# Shaping an antibody against ribosomal protein uL23

A phenylalanine in a loop near the C-terminus marks this site on large ribosomal subunit protein uL23. The binder is an antibody Fv, with residues numbered sequentially along each chain. Nothing here is measured; every structure and outcome is a prediction.

Target: MSSDPRDVLLAPVISEKSYGLLDQNKYTFLVPPESNKTQIKIAVEKVFNVRVLDVNTINRQGKRKRTRRGWGQRKNTKRAIVTVAPGDRIDIFGPPVS

Starting design: VH: EVQLVESGGGLIQPGGSLRLSCAASGFTFSDYPMSWVRQAPGKGLEWVSVIYLLGGTSYADSVKGRFTISRDNSKNTLYLQMSSLRAEDTAVYYCARRAFTRLDYWGQGTMVTVSS VL: DIQMTQSPFTLSASVGDRVTITCRASQSVRNRVNWYQQKPGKAPKLLIYASDILESGVPSRFSGSESGTDFTLTISSLQPEDFATYYCQQNLKNPSTFGQGTKVEIK

Computed backbone of the complex, before any changes:
Amino acid sequence: MSSDPRDVLLAPVISEKSYGLLDQNKYTFLVPPESNKTQIKIAVEKVFNVRVLDVNTINRQGKRKRTRRGWGQRKNTKRAIVTVAPGDRIDIFGPPVS
Amino acid sequence: EVQLVESGGGLIQPGGSLRLSCAASGFTFSDYPMSWVRQAPGKGLEWVSVIYLLGGTSYADSVKGRFTISRDNSKNTLYLQMSSLRAEDTAVYYCARRAFTRLDYWGQGTMVTVSS
Amino acid sequence: DIQMTQSPFTLSASVGDRVTITCRASQSVRNRVNWYQQKPGKAPKLLIYASDILESGVPSRFSGSESGTDFTLTISSLQPEDFATYYCQQNLKNPSTFGQGTKVEIK
């Protein structure tokens, strides 16, 4: 498993649910299925220079679907909900608090 | 694969207005904050503006009140509306994608010249 | 606003030399410093972010470090393609700011 933070944090997740979590200083990211909470915490702390209090992960198994060759399966995905300490903020969603 | 292509630059007189566009392709545009960065001829880089994922914006003091950054995620396009242009706004304007805290892809720029 | 002061302004070096470029922030920027390379007539290219993380596809001869408000880009063995202008950027506070640039020239 690579320790490179770029290999752990793949994309932000913006949905109705993840938007509602921003008020709690919780941020949702797409992460590799093989990543663990410790790797995710380290990556977020390094990239954003914030203190991470908690990481919750959500695994999503890829659905089976019909393809030209028969049945295939979509790639599994994993999301991480990262709770950041009060006073710190991840600013990609809006302007930083100065 | 990631491409950012700026357009809309040109020669304009002081006090004029101009709108720059940046066409994005090869990535999910709505996942990234986007920035404008400019470079006057023979000079260094100057950050101009950013638009964040939820639509909030920020500007350099030198352009605040005169420039407006916006985006249309359905068209994969970033805009910079410039008004009350001054000679010191003369520069190459780069569109840049913000990956978390860094500008990882840049367009080739469009030249804006403000001269009488 | 946070000032980023680069030194030197111009640096002459030979292929194979170890090159060090420094950038000083006027106040704390934590680790929110990026380094970019720019060749004449081209857009900047990201090399390093978060002061010391190497961007994908960037050769390992590039490295970054920090000490307090001083940030360093190092090229361990200069190659012909490394002759360019280098910029640091702080991205902790808006307005984000760049250093003035360091031009690395062939000796």
């Amino acid at each position: 498993m690579s320790s490179d933070p770029r290999d752990v944090l793949l994309a932000p997740v913006i949905s109705e649910k993840s938007y509602g979590l921003l008020d709690q200083n919780k941020y949702t990211f797409l992460v590799p299925p093989e990543s663990n909470k410790t790797q995710i915490k380290i990556a977020v702390e390094k990239v954003f220079n914030v203190r991470v209090l908690d990481v919750n992960t959500i695994n999503r198994q890829g659905k089976r679907k019909r393809t030209r060759r028969g049945w295939g399966q979509r790639k599994n995905t994993k999301r991480a909900i990262v709770t950041v300490a009060p006073g710190d903020r991840i600013d990609i969603f809006g302007p930083p608090v100065s | 694969e990631v491409q950012l292509v700026e357009s809309g630059g040109g020669l304009i007189q002081p006090g004029g207005s101009l709108r720059l566009s940046c066409a994005a392709s090869g990535f999910t545009f709505s996942d990234y904050p986007m920035s404008w960065v400019r470079q006057a001829p023979g000079k260094g880089l100057e950050w101009v503006s950013v638009i964040y994922l939820l639509g909030g914006t920020s500007y350099a003091d030198s352009v605040k009140g005169r420039f407006t950054i916006s985006r249309d995620n359905s068209k994969n396009t970033l805009y910079l509306q410039m008004s009350s242009l001054r000679a010191e706004d003369t520069a190459v304007y780069y569109c840049a994608r913000r990956a978390f805290t860094r500008l990882d892809y840049w367009g080739q720029g469009t030249m804006v010249t403000v001269s009488s | 606003d946070i000032q980023m002061t680069q030194s030197p302004f111009t640096l002459s070096a030979s292929v194979g030399d170890r090159v060090t470029i420094t950038c000083r922030a006027s106040q704390s920027v934590r680790n929110r410093v990026n380094w970019y390379q720019q060749k004449p007539g081209k857009a900047p290219k990201l090399l390093i972010y978060a002061s010391d993380i190497l961007e994908s596809g960037v050769p390992s001869r590039f490295s970054g470090s920090e000490s307090g408000t001083d940030f360093t880009l190092t090229i361990s063995s200069l190659q012909p393609e490394d002759f360019a202008t280098y910029y640091c950027q702080q991205n902790l506070k808006n307005p984000s700011t760049f250093g003035q640039g360091t031009k690395v020239e062939i000796k």

That phenylalanine is target F93. At the start, heavy-chain CDR-H2 lies against its loop, CDR-H3 meets a hydrophobic patch around target F29 and F48, and the light chain pairs with charged residues including target R6, K46 and D88. Each round tests one replacement against the parent sequence, the best design so far.

## 1. Heavy-chain F100M

Would F100M be preferred over the parent sequence? No, predicted binding is about equal, so F100 stays. In CDR-H3, the ring packs against target L9, A11, P12, F29, F48 and I92. Methionine keeps L9, F29 and F48, gives up the rest and adds V47, suggesting that a flexible hydrophobic chain also suits this patch.

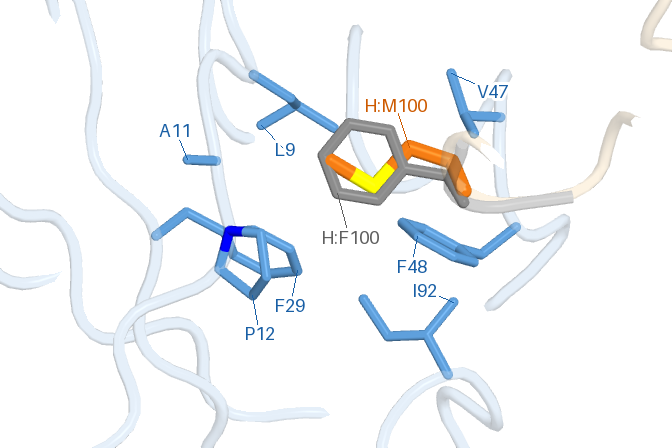
Heavy-chain F100M, old side chain gray and new orange, with target residues including L9, F29 and F48 in blue. Dashes in these pictures mark polar contacts in a single prediction; the discussion ignores those that don't recur across predictions.

## 2. Heavy-chain T57L

Suppose T57L were introduced: what would happen? Predicted binding weakens, and T57 stays. Either residue only grazes target P95 from CDR-H2. Heavy-chain D31 loses its contact with target P12, but the local contacts do not explain the decline.

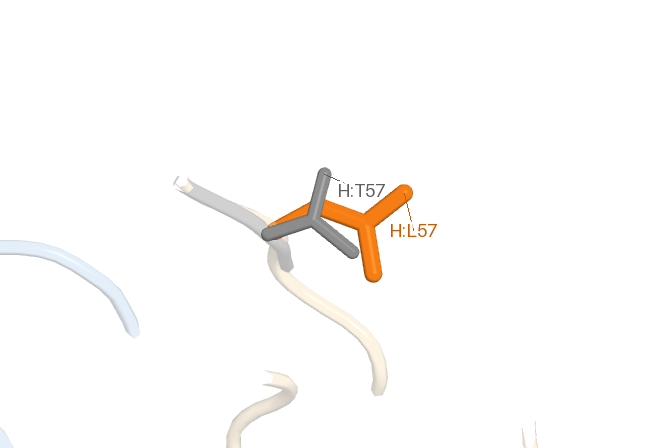
Heavy-chain T57L, with no target residue close enough to draw.

## 3. Heavy-chain L53G

Does L53G weaken or strengthen the grip? It weakens it greatly in the model, and is dropped. This CDR-H2 leucine packs against target P12, I92 and F93 and forms a backbone hydrogen bond with I92. Glycine makes no lasting contact, and heavy-chain D31, P33 and Y52 also lose contacts, despite gains at target L10 and V47. The leucine probably both fills space and steadies the loop.

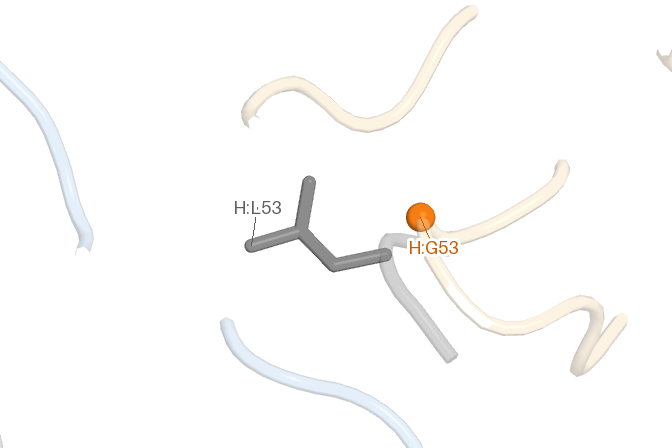
Heavy-chain L53G, with the old binder laid onto the new pose and no target residue near enough to draw.

## 4. Heavy-chain Y52Q

Does binding rise after Y52Q? No, it is predicted to fall sharply, so tyrosine remains. From CDR-H2, Y52 lies along the target loop from D91 to P95. The glutamine variant cannot be placed reliably, perhaps because a slender polar chain lacks the ring's broad packing face.

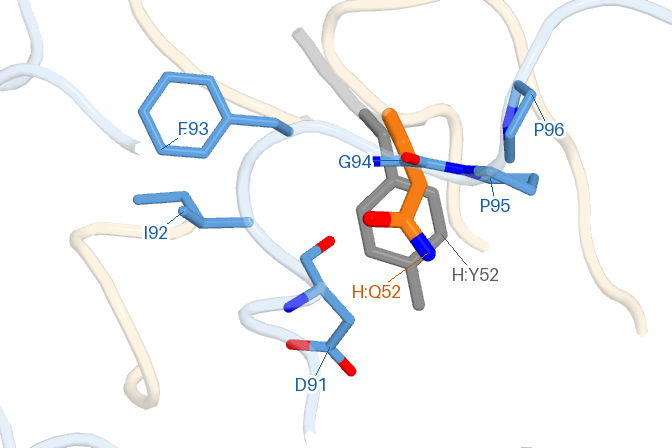
Heavy-chain Y52Q beside target D91 to P96.

## 5. Heavy-chain Y52P

Assuming Y52P were built, would it beat the parent sequence? Probably not; it falls far short in the prediction and is discarded. Of the tyrosine's contacts, proline keeps only target G94. Heavy-chain L53 loses its packing and backbone bond with target I92, and heavy-chain D31 leaves target P12. Proline's short reach and constrained backbone may both disturb CDR-H2.

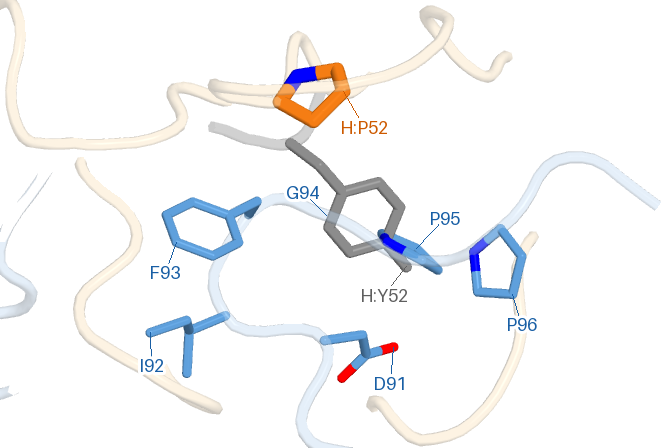
Heavy-chain Y52P beside target D91 to P96.

## 6. Heavy-chain Y52T

Is Y52T a better, worse or equivalent binder? Much worse, by prediction, so Y52 stays. No dependable bound arrangement emerges. Threonine retains a hydroxyl but is presumably too short to cover target D91 to P95.

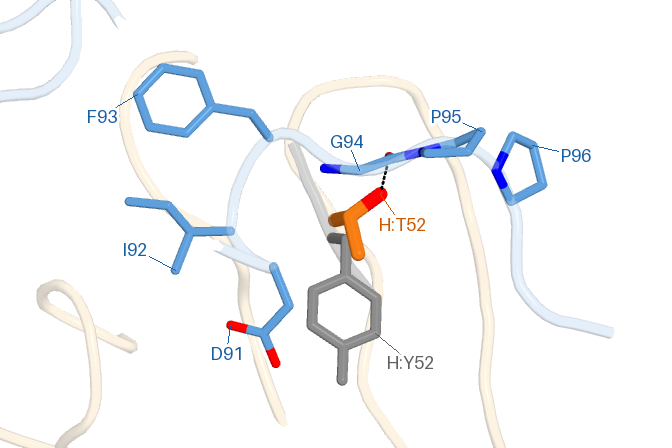
Heavy-chain Y52T beside target D91 to P96.

## 7. Light-chain A50Y

Would A50Y be preferred for engaging the target? No, the parent sequence is expected to bind far better and is retained. This CDR-L2 alanine just brushes target K46. Tyrosine packs against target V47 and hydrogen-bonds to its backbone, while light-chain R30 gains a bond to target N49. However, heavy-chain Y52 loses target F93 and P95, and heavy-chain D31 loses target P12. The added bulk may push the antibody out of position.

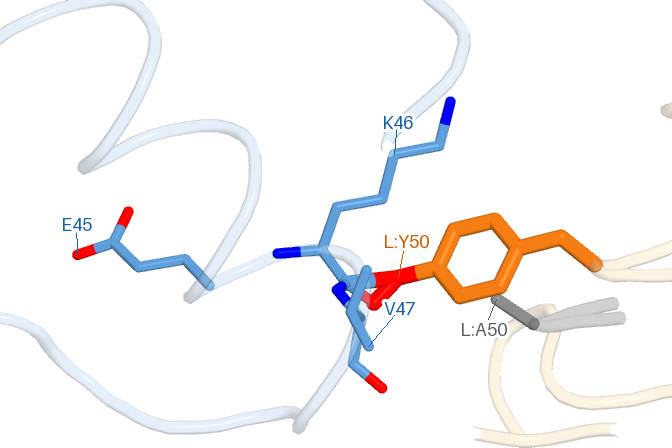
Light-chain A50Y near target E45, K46 and V47.

## 8. Light-chain R30K

Suppose R30K were introduced: how would binding respond? It would likely improve, and K30 joins the parent sequence. In CDR-L1, arginine forms a salt bridge with target D88, packs against target N49 and hydrogen-bonds to the N49 backbone. Lysine keeps the bridge and packing but loses that bond. Its smaller charged tip may fit more easily, though the contacts do not explain the gain.

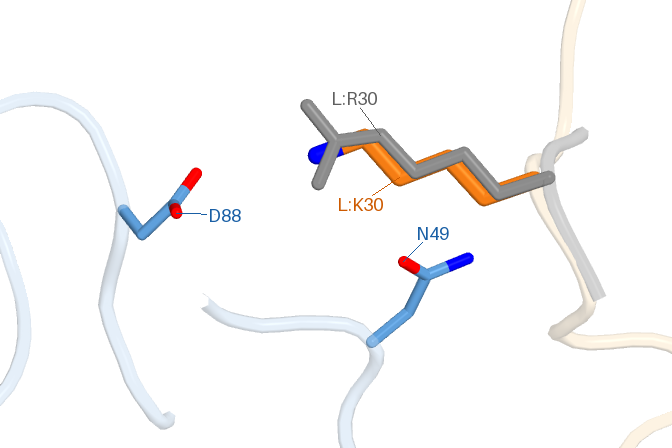
Light-chain R30K with target N49 and D88.

## 9. Heavy-chain D104E

Does D104E weaken or strengthen the grip? The modelled grip weakens greatly, so D104 stays. Neither acid contacts the target consistently, leaving the cause unclear. An aspartate at the base of CDR-H3 often supports the loop's shape, which a longer chain might upset.

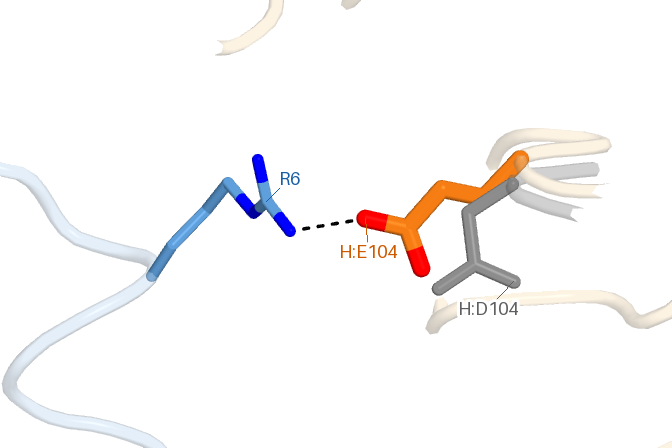
Heavy-chain D104E near target R6.

## 10. Heavy-chain S30D

Does binding rise after S30D? No, the prediction stays about flat, and serine remains. Both residues only skim target I14 from CDR-H1, so the added charge appears to find no partner.

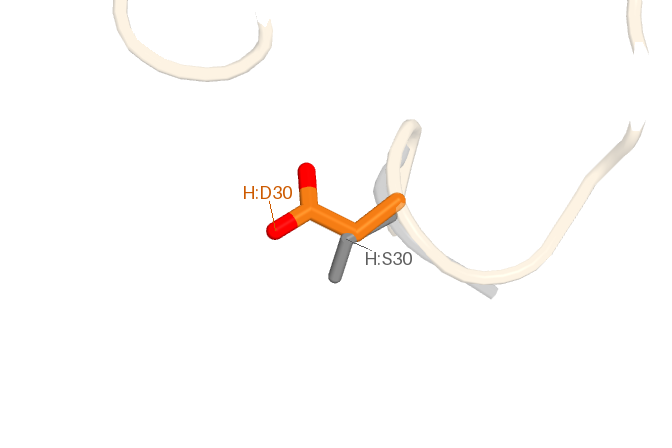
Heavy-chain S30D, with no target residue within drawing range.

## 11. Light-chain Y49R

Assuming Y49R were built, would it beat the parent sequence? No, it is predicted to fall well short and is set aside. This framework tyrosine lightly touches target D4 and R6. Arginine packs against R6, bringing positive charges together, which plausibly costs more than the contact earns.

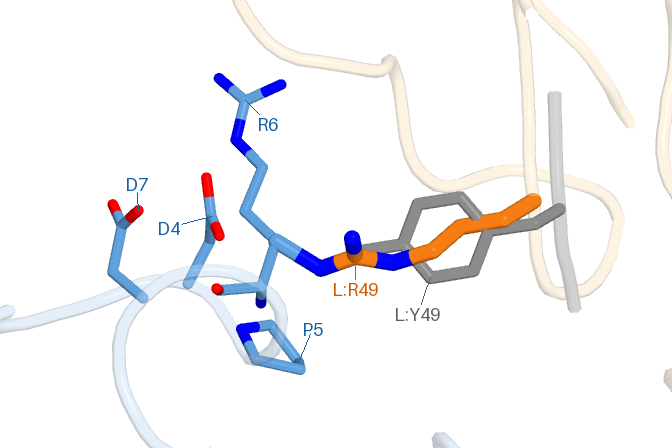
Light-chain Y49R near target D4, P5, R6 and D7.

## 12. Heavy-chain F100I

Is F100I better, worse or equivalent? Far worse in computed binding, so F100 remains. The phenylalanine sits against target L9, F29, F48 and their neighbors, whereas the isoleucine variant has no reliable placement. Since methionine is tolerated, aromaticity seems optional; isoleucine may be too short, or branch too near the backbone.

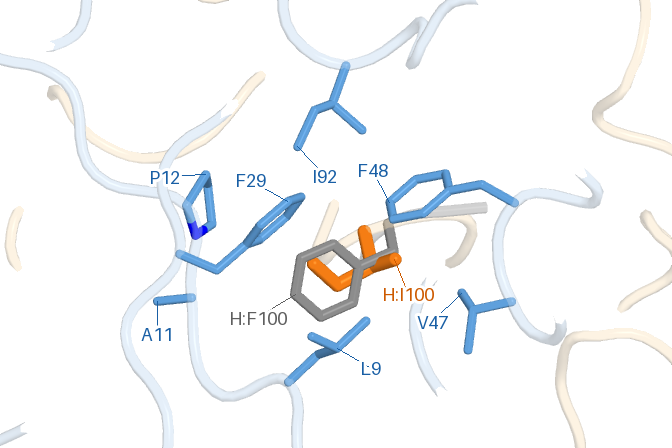
Heavy-chain F100I at the patch around target L9, F29 and F48.

## 13. Heavy-chain Y52W

Would Y52W be preferred over the parent sequence? No, the two are predicted to bind about equally, and tyrosine is kept. Tryptophan loses target F93 but still covers D91, I92, G94 and P95. Set against glutamine, proline and threonine, this suggests that a broad aromatic face is what matters.

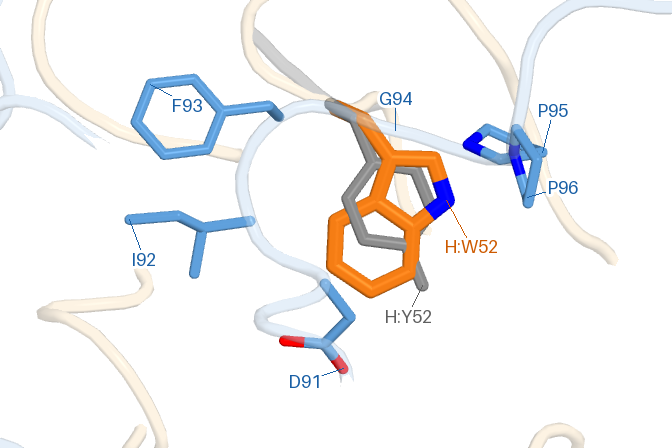
Heavy-chain Y52W beside target D91 to P96.

## 14. Light-chain E55D

Suppose E55D were introduced: what would follow? Probably little change in binding, so E55 stays. In the current parent sequence, this CDR-L2 glutamate only grazes target R6. Aspartate forms a salt bridge with it, and heavy-chain T101 gains packing against target V47. Either acid seems adequate beside the arginine.

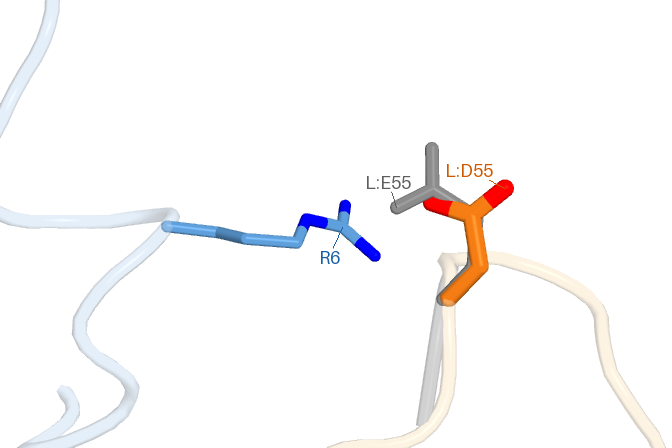
Light-chain E55D with target R6.

## 15. Heavy-chain G56R

Does G56R weaken or strengthen the grip? It is predicted to weaken it severely, and glycine stays. G56 scarcely reaches target P95, while arginine packs against it. That contact does not account for the loss; the CDR-H2 turn may need glycine's backbone freedom.

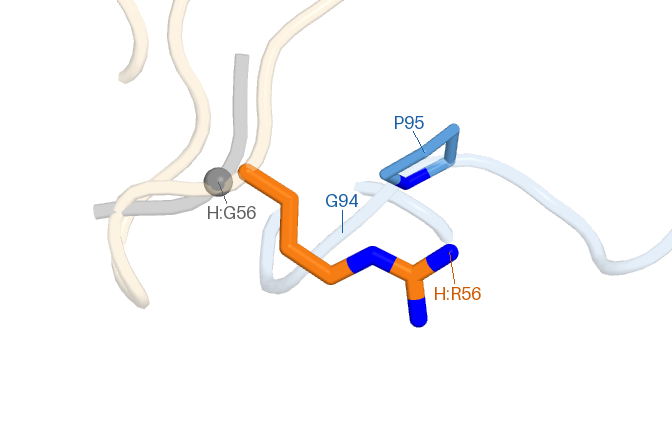
Heavy-chain G56R near target G94 and P95.

## 16. Heavy-chain R102W

Does binding rise after R102W? Yes, it is predicted to rise, and W102 is carried forward. The CDR-H3 arginine makes only glancing contact with target R6, whereas tryptophan packs against both R6 and V47. Heavy-chain F100 also gains target V47 while leaving A11 and P12. The benefit plausibly comes from exchanging a repelling charge for a ring that suits both arginine and valine.

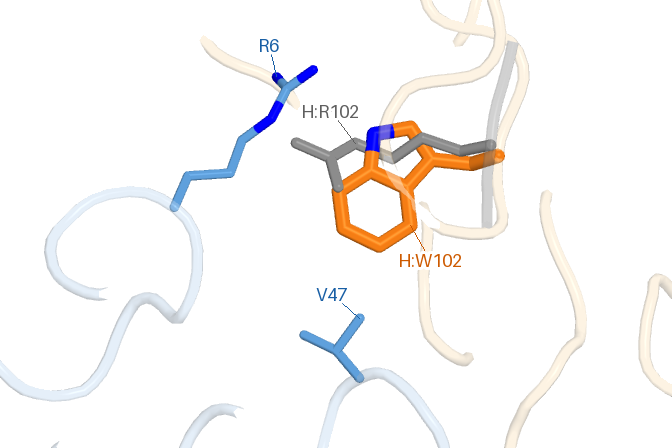
Heavy-chain R102W with target R6 and V47.

## 17. Light-chain S51T

Assuming S51T were built, would it beat the parent sequence? Probably not; predicted binding is about even, and S51 stays. Neither residue maintains a target contact from this CDR-L2 position, so the extra methyl group seems to matter little.

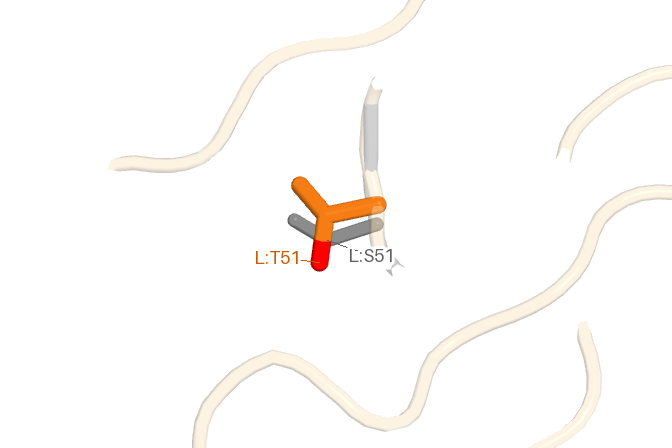
Light-chain S51T, with no target residue close enough to show.

## 18. Light-chain N31L

Is N31L better, worse or equivalent? It is a better predicted binder and is adopted. In CDR-L1, asparagine hydrogen-bonds to target N49 and the backbone of target K46. Leucine bonds to N49 through its own backbone. Elsewhere, heavy-chain Y52 gains a hydrogen bond to target D91, heavy-chain T101 gains one to the target V47 backbone, and light-chain K30 bridges to target D88 in this pose. The gain may reflect a resettled interface more than the leucine side chain itself.

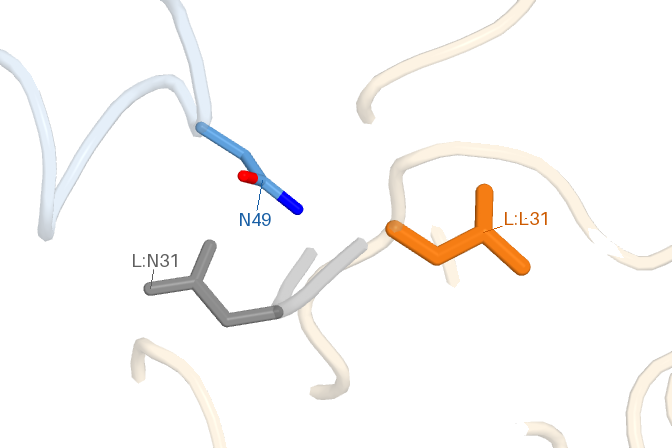
Light-chain N31L with target N49, the old binder laid onto the new pose.

## The resulting design

The best design combines light-chain R30K and N31L with heavy-chain R102W. It is predicted to bind far better than the starting design, with a confidently modelled interface.

Final design: VH: EVQLVESGGGLIQPGGSLRLSCAASGFTFSDYPMSWVRQAPGKGLEWVSVIYLLGGTSYADSVKGRFTISRDNSKNTLYLQMSSLRAEDTAVYYCARRAFTWLDYWGQGTMVTVSS VL: DIQMTQSPFTLSASVGDRVTITCRASQSVKLRVNWYQQKPGKAPKLLIYASDILESGVPSRFSGSESGTDFTLTISSLQPEDFATYYCQQNLKNPSTFGQGTKVEIK

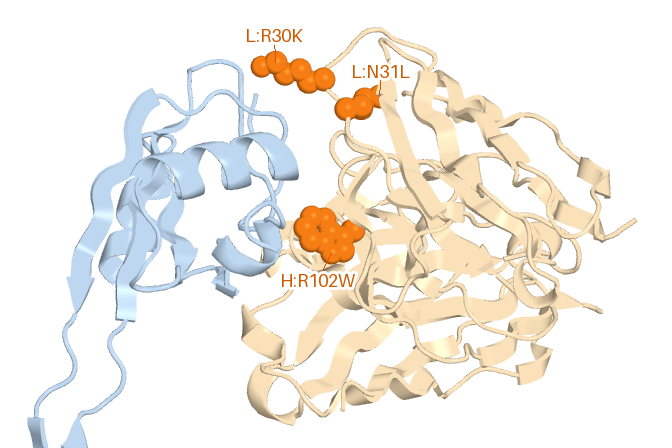
The whole final complex, target pale blue and binder pale orange, with changed side chains as orange spheres.

## What this target wants

Along target D91 to P95, the predictions favor an aromatic residue at heavy-chain 52 and leucine over glycine at 53. Heavy-chain L53 and L54 pair their backbones with target I92 and F93, and heavy-chain R98 offsets target D91. The patch around target L9, F29 and F48 suits phenylalanine or methionine at heavy-chain 100.

Around target R6, the predictions favor tryptophan at heavy-chain 102, tyrosine at light-chain 49 and either acid at light-chain 55. Heavy-chain D104 also forms a salt bridge with R6 in the final model, as light-chain D52 does with target K46. Near target N49 and D88, light-chain K30 and L31 are preferred.

The predictions argue against arginine at light-chain 49 or heavy-chain 102, a bulky ring at light-chain 50, isoleucine at heavy-chain 100, and smaller nonaromatic residues at heavy-chain 52. They also favor leaving heavy-chain G56, T57 and D104 alone, since even residues with little direct contact can be costly to replace.